Nanobody design against a transglutaminase-like domain-containing protein

Target sequence: MRLSVRHTTNYTFTEPPVHGLQRLRLTPKSTQGQEVLDWTMRFENASQELEYEDQHSNTVTLISVQPDAKHVAVECIGTVETDDKLGVIGKHSGHLPLWCFMGQTRLTRPGPKLRAFLRDIDHSGENKLDFLHRLSDAIRDEVDYTIGSTGVGTTAEEAVERAQGVCQDHAHIFIGAAREVDIPARYVSGYLMMTDRVDQDATHAWAEAYIEELGWVGFDISNGISPDPKYIRVATGRDYRDAAPITGMSLGGQSDGMSVDVAVEQQTTEQ

Starting nanobody, numbered sequentially like the target: QVQLQESGGGLVQPGGSLRLSCAASGTKFSKNAMGWYRQAPGKERELVASILALGPIDYAESVEGRFTISRDNVKNTLYLQMNSLKPEDTAMYYCRDLTRNSWGQGTQVTVSS

This is the structural model for those sequences.
């Protein structure tokens, strides 16, 4: 399948920073089942300072905000070709060993509620894939998908306690639970194409778990499927913080007077 | 275990309509991804329409605008409304629980004058 992507992000500052830096994880990479044919970024009132690969092999674009800018715009335009791999990404690769994806983070660490939730799911069997599917189903059943119920700093434990969350929270709960039973897991940020609506924010989030015989396997907990050719993987990490599409830093000014408007324009190309 | 039973297939003239139903038993599918697939003679199974747990819908290009997928979570039933049927739509139609990777037995749709 060939997907055209147009992604525009606008930042508005209430008080422009003297120096503003933004890290962008908006550039997908070619991986098994996904080939990036072209990808360009354009900036308004900002300049690219450098591009580098982080420890998760994400492409990071560092931009600086022009002095006195009241807004910044970032536009991504590209084409990605995807193949159906039945939700399997493949063998582990990159700079970090697998055990790095077994350690809990502040956002994924289970507390009493998540541990109780996990105990109600039978994980005594030998088939890890079946366990992970049951885990995905249980999270979707117990944690209602509710837009606006949580924020980027909400932990997996808090989301379980509230029984409400969004795709980020579902992914963090899945990751925390998987790691608790010694299954490596990671967070994924990317796009999901839909034919009937554009009702998601700029990015979607899901999880991957490592199964020795299969490699990394994707789980879209919120939608109840494994990722298919309508999904584009953009960034991965231990949790949201490592994969966040945009993270900012300000010097000498107001760092948090920024509002972000995100529009995803999905264009079907000829096939 | 999910048990899926399709119904509503049959013979219809070109331009006609049919409504397929897929009744699920043994578990709730209200928060599952569900889909309709079809297999024409000598061809592989292909996706016709899907509906994800959060409601996003996908249609094959060949049926977009003519077919409508829906579900009734109270009755635990998936539907496919097929309008403006063409001879090319002739196939065995299968309900699938995408979340569980479970298939129904299929129902035959034949579009012929």
């Amino acid at each position: 399948m060939r997907l055209s992507v147009r992604h525009t992000t606008n930042y508005t500052f209430t008080e422009p920073p003297v120096h503003g830096l933004q890290r962008l994880r908006l550039t997908p990479k070619s991986t098994q089942g996904q080939e990036v044919l072209d990808w360009t970024m354009r900036f308004e009132n900002a300049s690219q300072e450098l591009e580098y690969e982080d420890q998760h092999s994400n492409t990071v674009t560092l931009i600086s905000v022009q002095p006195d800018a009241k807004h910044v715009a970032v536009e991504c335009i590209g084409t990605v070709e995807t193949d159906d791999k039945l939700g399997v990404i493949g063998k582990h690769s990159g700079h970090l060993p697998l055990w790095c994806f077994m350690g809990q983070t502040r956002l994924t660490r289970p507390g009493p509620k998540l541990r109780a939730f996990l105990r109600d799911i039978d994980h005594s069997g030998e088939n890890k894939l079946d366990f992970l599917h049951r885990l995905s189903d249980a999270i979707r059943d117990e944690v209602d998908y509710t837009i606006g119920s949580t924020g980027v700093g909400t932990t997996a434990e808090e989301a379980v306690e509230r029984a409400q969350g969004v795709c980020q929270d579902h992914a963090h709960i899945f990751i925390g639970a998987a790691r608790e039973v010694d299954i490596p897991a990671r967070y994924v940020s990317g796009y999901l194409m839909m034919t009937d609506r554009v009702d998601q924010d700029a990015t979607h989030a899901w999880a991957e778990a490592y199964i020795e015989e299969l490699g990394w396997v994707g789980f879209d907990i919120s939608n109840g499927i494994s990722p298919d050719p309508k999904y584009i993987r953009v960034a991965t990490g231990r949790d949201y913080r490592d994969a966040a599409p945009i993270t900012g830093m300000s010097l000498g000014g107001q760092s948090d007077g920024m509002s972000v408007d995100v529009a995803v324009e999905q264009q079907t190309t000829e096939q | 275990q999910v048990q899926l039973q399709e119904s509503g297939g049959g013979l219809v003239q070109p331009g006609g309509s049919l409504r397929l139903s897929c009744a699920a038993s043994g578990t709730k599918f209200s928060k599952n991804a569900m889909g309709w697939y079809r297999q024409a003679p000598g061809k592989e199974r292909e996706l016709v329409a899907s509906i994800l747990a959060l409601g996003p819908i996908d249609y094959a290009e060949s049926v977009e605008g003519r077919f409508t997928i829906s579900r009734d979570n109270v009755k635990n039933t998936l539907y496919l409304q097929m309008n403006s049927l063409k001879p090319e739509d002739t196939a065995m139609y299968y309900c699938r629980d995408l979340t569980r990777n479970s298939w129904g037995q299929g129902t035959q749709v034949t579009v012929s004058s």

All structures and binding outcomes here are computed, and none is measured.

1. What does G55R, in the nanobody's CDR2, do to the starting design?

Result: Predicted binding is much weaker. G55 only grazes target D196, yet with arginine there the model cannot place the nanobody reliably. The loop may need glycine's small size or backbone freedom.

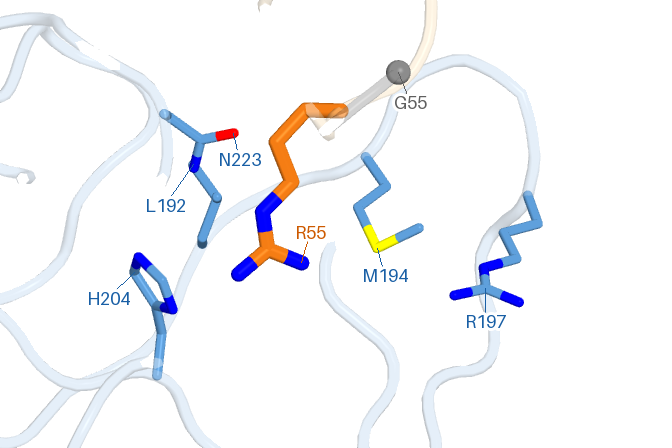
G55R near target M194, R197 and N223, with the old side chain gray, the new one orange and target residues blue. In every panel, a dashed line is a polar contact in that particular model; the text counts only contacts that most of the models share.

2. How does the neighbouring edit P56I fare?

Result: The modelled interface is about as good as before, and the starting design stays. Isoleucine rests against target M194 just as proline does, suggesting that either nonpolar side chain can cover the methionine.

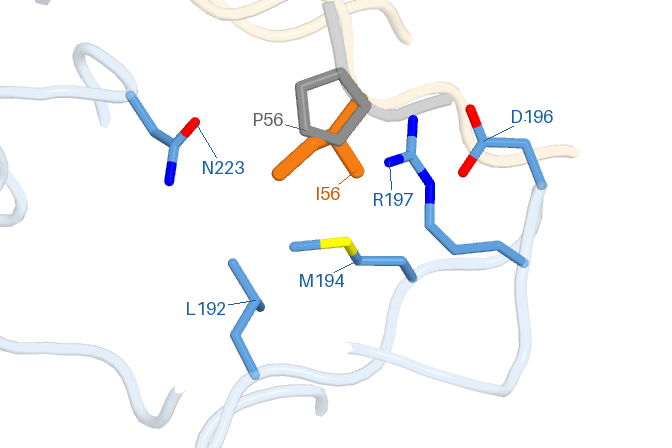
P56I with target L192, M194 and D196.

3. What follows from L98T, in CDR3?

Result: Predicted binding is essentially unchanged, so the edit is left behind. L98 brushes target G224 and I225, and the smaller, polar threonine brushes only I225. There is probably little contact to lose.

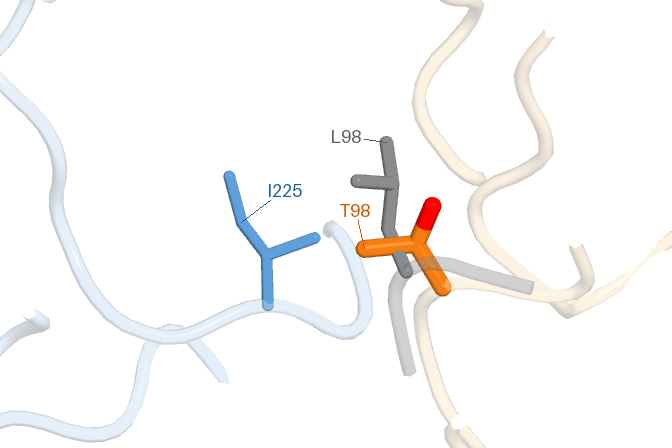
L98T beside target I225.

4. What happens when K31E and A33V in CDR1 join L52S in CDR2?

Result: The variant is a far poorer predicted binder, with no dependable placement. In the starting design, K31 forms a salt bridge with target D144 and hydrogen bonds with target R140 and D141. A33 lies against target I225, and L52 against target N223 and I225. Glutamate could repel the aspartates, and serine gives up nonpolar surface, but the three effects cannot be separated.

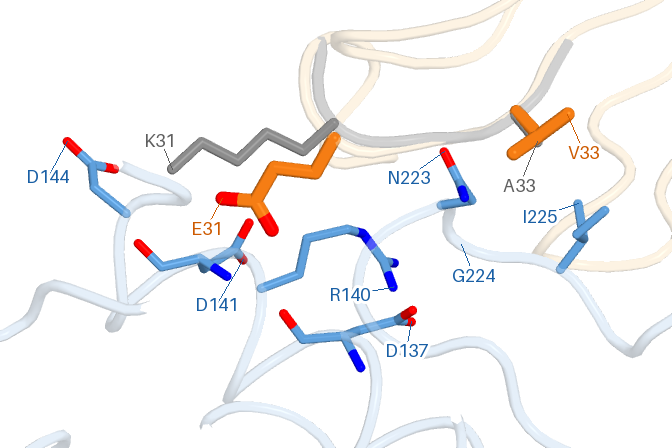
K31E and A33V, overlaid on the earlier design's pose, with target R140, D141, D144 and I225.

5. How do the CDR2 edits L54F, G55L and I57F fare together?

Result: The modelled interface deteriorates sharply, leaving no trustworthy binding mode. In the starting design, L54 nestles against target Y145, S222 and N223, G55 skims target D196, and I57 touches D196 and hydrogen-bonds to it through its own backbone. Three larger side chains may overcrowd the loop.

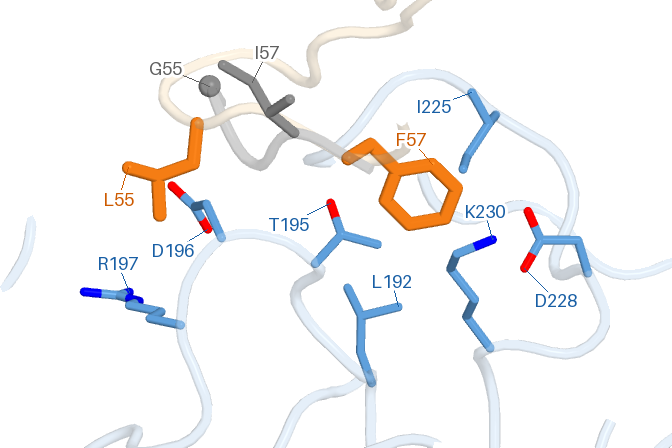
I57F and G55L near target L192, T195, D196 and K230.

6. What if P56I is combined with L98I and T99S in CDR3?

Result: This variant is expected to be a stronger binder and becomes the best design so far. I56 retains the contact with target M194, and I98 presses against target I225, which leucine only brushes. S99 keeps threonine's hydrogen bond to the backbone of target G224. Elsewhere, nanobody N32 gains a hydrogen bond to target R140, and nanobody D58 meets target T195. P56I alone is neutral, which points toward the CDR3 edits or the combination.

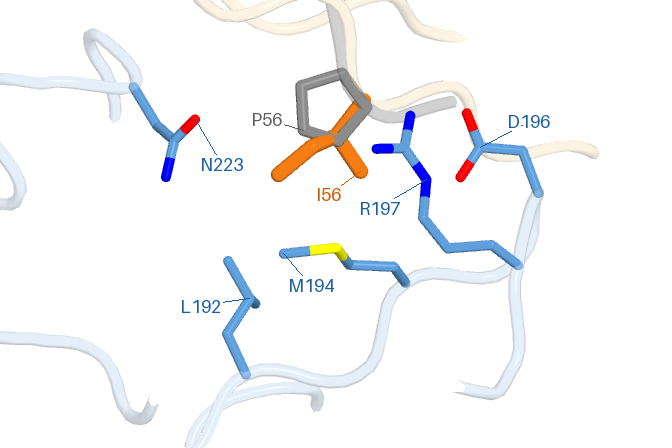
P56I with target L192, M194 and N223.

7. With those three edits carried forward, what does L52I do?

Result: Predicted binding becomes much weaker. L52 sits against target N223 and I225, whereas the isoleucine variant finds no convincing position on the target. The two residues are isomers, so shape is the likely issue: isoleucine branches closer to the backbone.

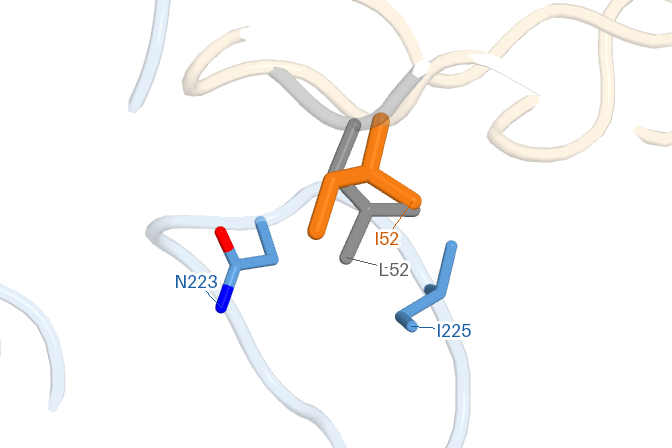
L52I beside target N223 and I225.

8. How does L52Y compare with the best design so far?

Result: It is about equally good as a predicted binder, and leucine stays. Tyrosine preserves the contacts with target N223 and I225 and adds a hydrogen bond to target D228. Nanobody I56 gains contact with target L192, while nanobody D58 loses target T195. There seems to be room for a larger residue that, like leucine, branches farther out.

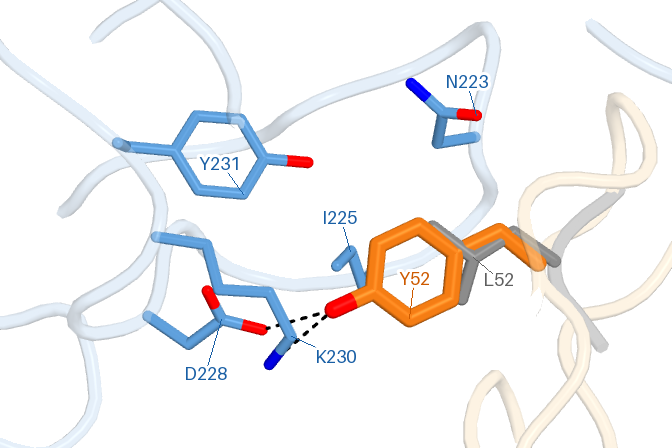
L52Y with target N223, I225 and D228.

9. What comes of L52N, A53G and L54F together?

Result: The variant is expected to be a far weaker binder, and its placement is unreliable. All three original residues touch target N223, and A53 also makes a backbone-to-backbone hydrogen bond with it. Added polarity at 52, flexibility at 53 or bulk at 54 could each upset that fit.

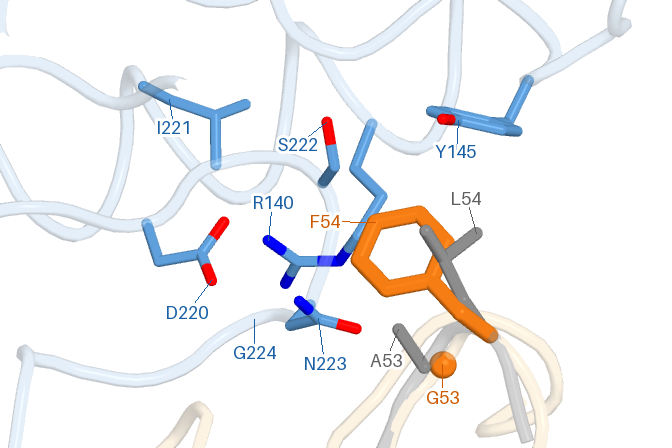
L54F and A53G, overlaid on the earlier design's pose, with target Y145, S222 and N223.

10. What is the effect of N32D, in CDR1?

Result: The modelled interface improves, making this the best design so far. Asparagine's hydrogen bond to target R140 becomes a salt bridge, which apparently outweighs placing a negative charge near target D137 and D141. Nanobody K28 and K31 also gain contact with D141, and K28 forms a salt bridge with target E142.

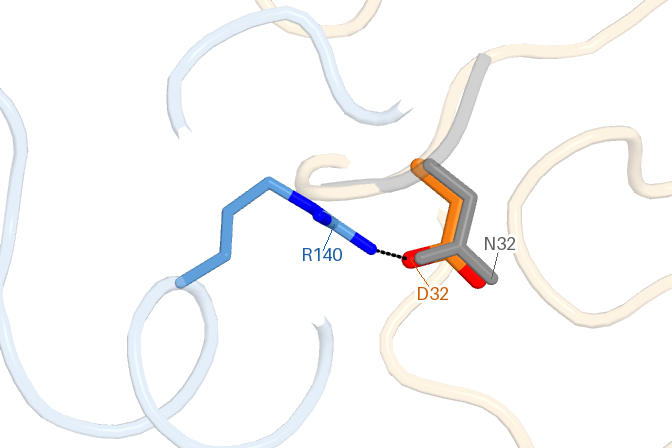
N32D beside target R140.

11. With D32 now in place, how does S99W fare?

Result: Predicted binding is far weaker. In the best design so far, S99 hydrogen-bonds to target R140 and the backbone of target G224. Tryptophan loses both bonds, although it touches target H133, S136, G224 and I225 and hydrogen-bonds to target D137. The salt bridge from nanobody D32 to R140 also disappears. The large ring seems to disrupt a polar network worth more than the added surface.

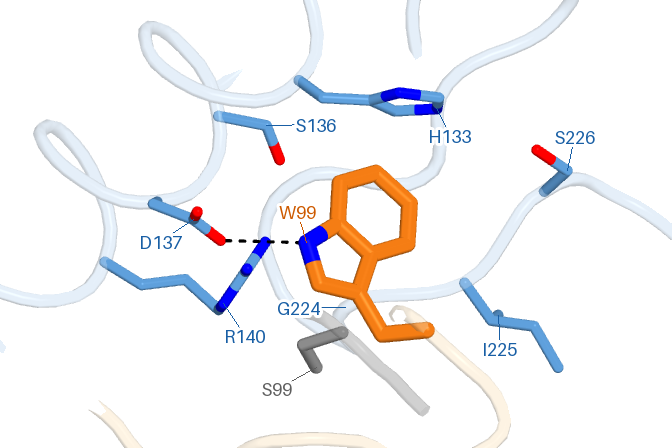
S99W with target H133, S136, D137, R140, G224 and I225.

12. What do G55N, D58E and S99D do together?

Result: They give a much poorer predicted binder that the model cannot position with confidence. The edits replace the glycine next to target D196, lengthen the acid that pairs with target K230, and put a charge on the residue that hydrogen-bonds to target R140 and G224. No single cause stands out, though all three variants that replace G55 fare badly.

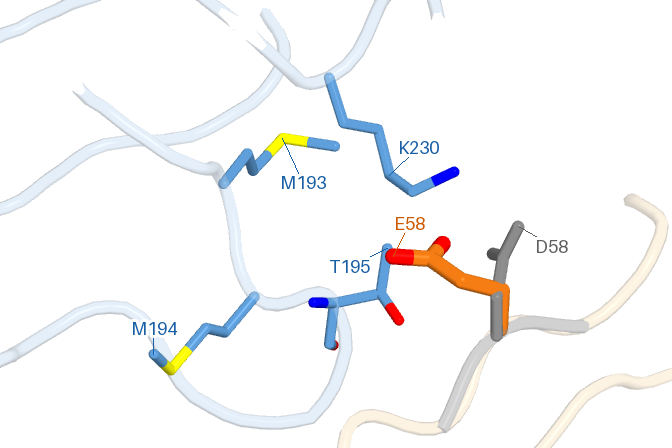
D58E, overlaid on the earlier design's pose, with target M194, T195 and K230.

13. What does K31T do on its own?

Result: The modelled interface deteriorates. Threonine keeps the backbone hydrogen bond to target R140 and still hydrogen-bonds to target D141, but the salt bridge to target D144 is gone, as is the one from nanobody K28 to target E142. A long, positive side chain appears better suited to this acidic patch.

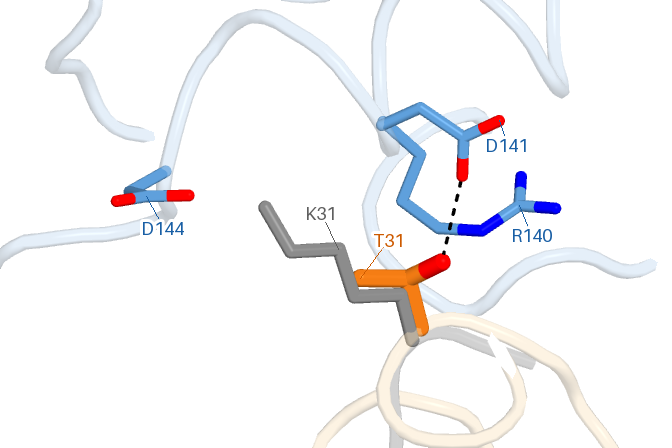
K31T with target R140, D141 and D144.

14. How does the combination of D32S, L54F and I57V fare?

Result: Predicted binding is much weaker, and no credible pose emerges. Serine removes the charge that pairs with target R140, and phenylalanine adds bulk beside target Y145, S222 and N223. Valine shortens I57, whose backbone by now hydrogen-bonds to target T195. L54F appears in three badly faring variants but never alone, so it remains only a suspect.

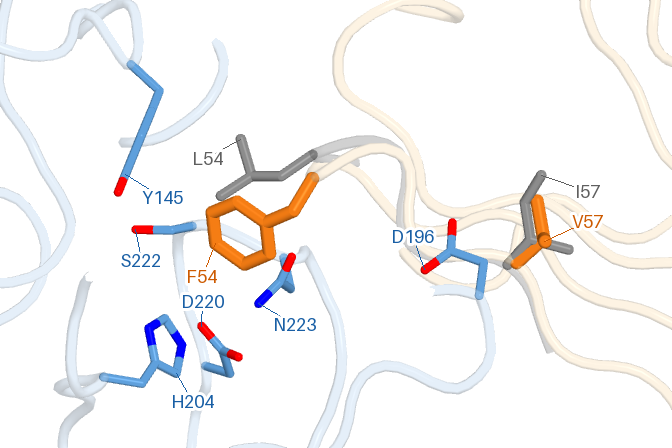
L54F and I57V, overlaid on the earlier design's pose, with target Y145, D196, S222 and N223.

15. What does F29V, in CDR1, change?

Result: The variant is a better predicted binder and takes over as the best design so far. Neither residue touches the target consistently. Nanobody K28 even loses its contacts with target D141 and E142, and nanobody K31 no longer leans against target R140. The contacts do not explain the gain, though an effect on loop shape is possible.

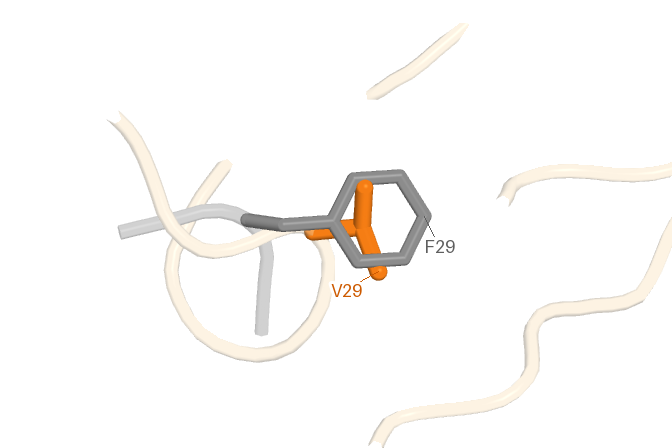
F29V, with no target residue close enough to be drawn.

16. With V29 retained, what follows from L52A, I57Y and I98N?

Result: The modelled interface deteriorates greatly. Alanine still touches target N223 but loses target I225, and asparagine gives up I98's light contact with I225. Tyrosine adds contacts with target T195 and D196 and a second hydrogen bond to T195. Uncovering the nonpolar I225 may cost more than these bring, but no edit is isolated.

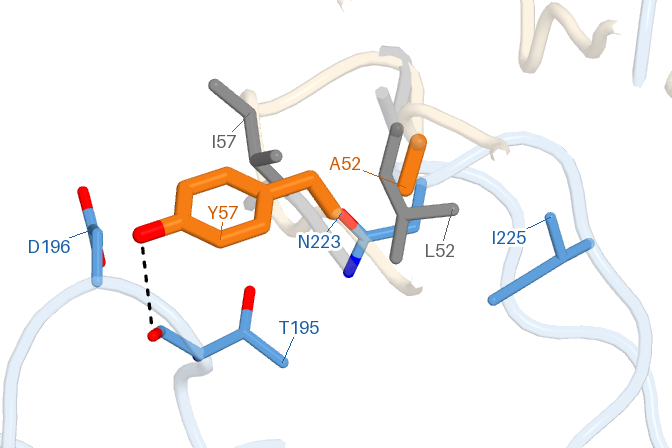
I57Y and L52A with target T195, D196, N223 and I225.

17. What does L52S do by itself?

Result: This variant is expected to be a weaker binder, so leucine stays. Serine touches target N223 and gains a hydrogen bond to it, but cannot reach target I225. That fits the idea that position 52 needs both reach and a suitable shape.

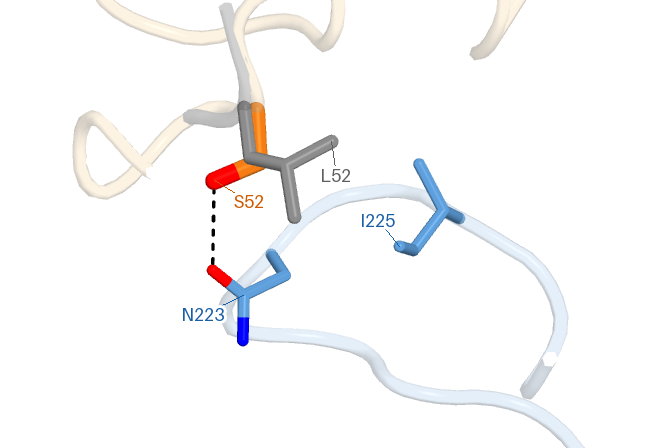
L52S beside target N223 and I225.

The best design overall is variant 15, which carries F29V, N32D, P56I, L98I and T99S. It is a far better predicted binder than the start, and its interface is modelled with confidence.

Final sequence: QVQLQESGGGLVQPGGSLRLSCAASGTKVSKDAMGWYRQAPGKERELVASILALGIIDYAESVEGRFTISRDNVKNTLYLQMNSLKPEDTAMYYCRDISRNSWGQGTQVTVSS

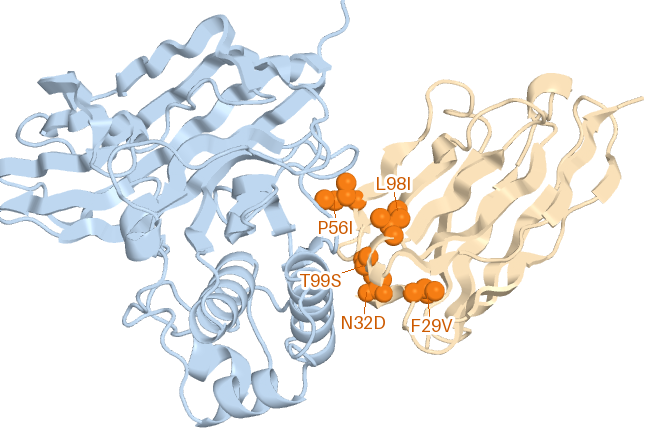
The final complex, with the target pale blue, the nanobody pale orange and side chains that differ from the start as orange spheres.

What does this target want from a binder? Around its helical residues D137, R140 and D141, the predictions favor matched charges: an acid at nanobody position 32 for R140, and lysine at 31 for nearby D144. Nanobody R100 also pairs with target D141. At 99 they favor a small hydroxyl side chain that can hydrogen-bond to target R140 and G224.

In CDR2, the predictions favor leucine or tyrosine at 52, covering target N223 and I225. The favored design also keeps A53 and L54 against target N223, a nonpolar residue at 56 on target M194, the backbone of 57 bonded to target T195, and D58 paired with target K230. Valine is preferred to phenylalanine at 29, for reasons that remain unclear.

The predictions argue against isoleucine or serine at 52, arginine in place of G55, threonine at 31 and tryptophan at 99. Phenylalanine at 54 is doubtful, on evidence from combined edits only.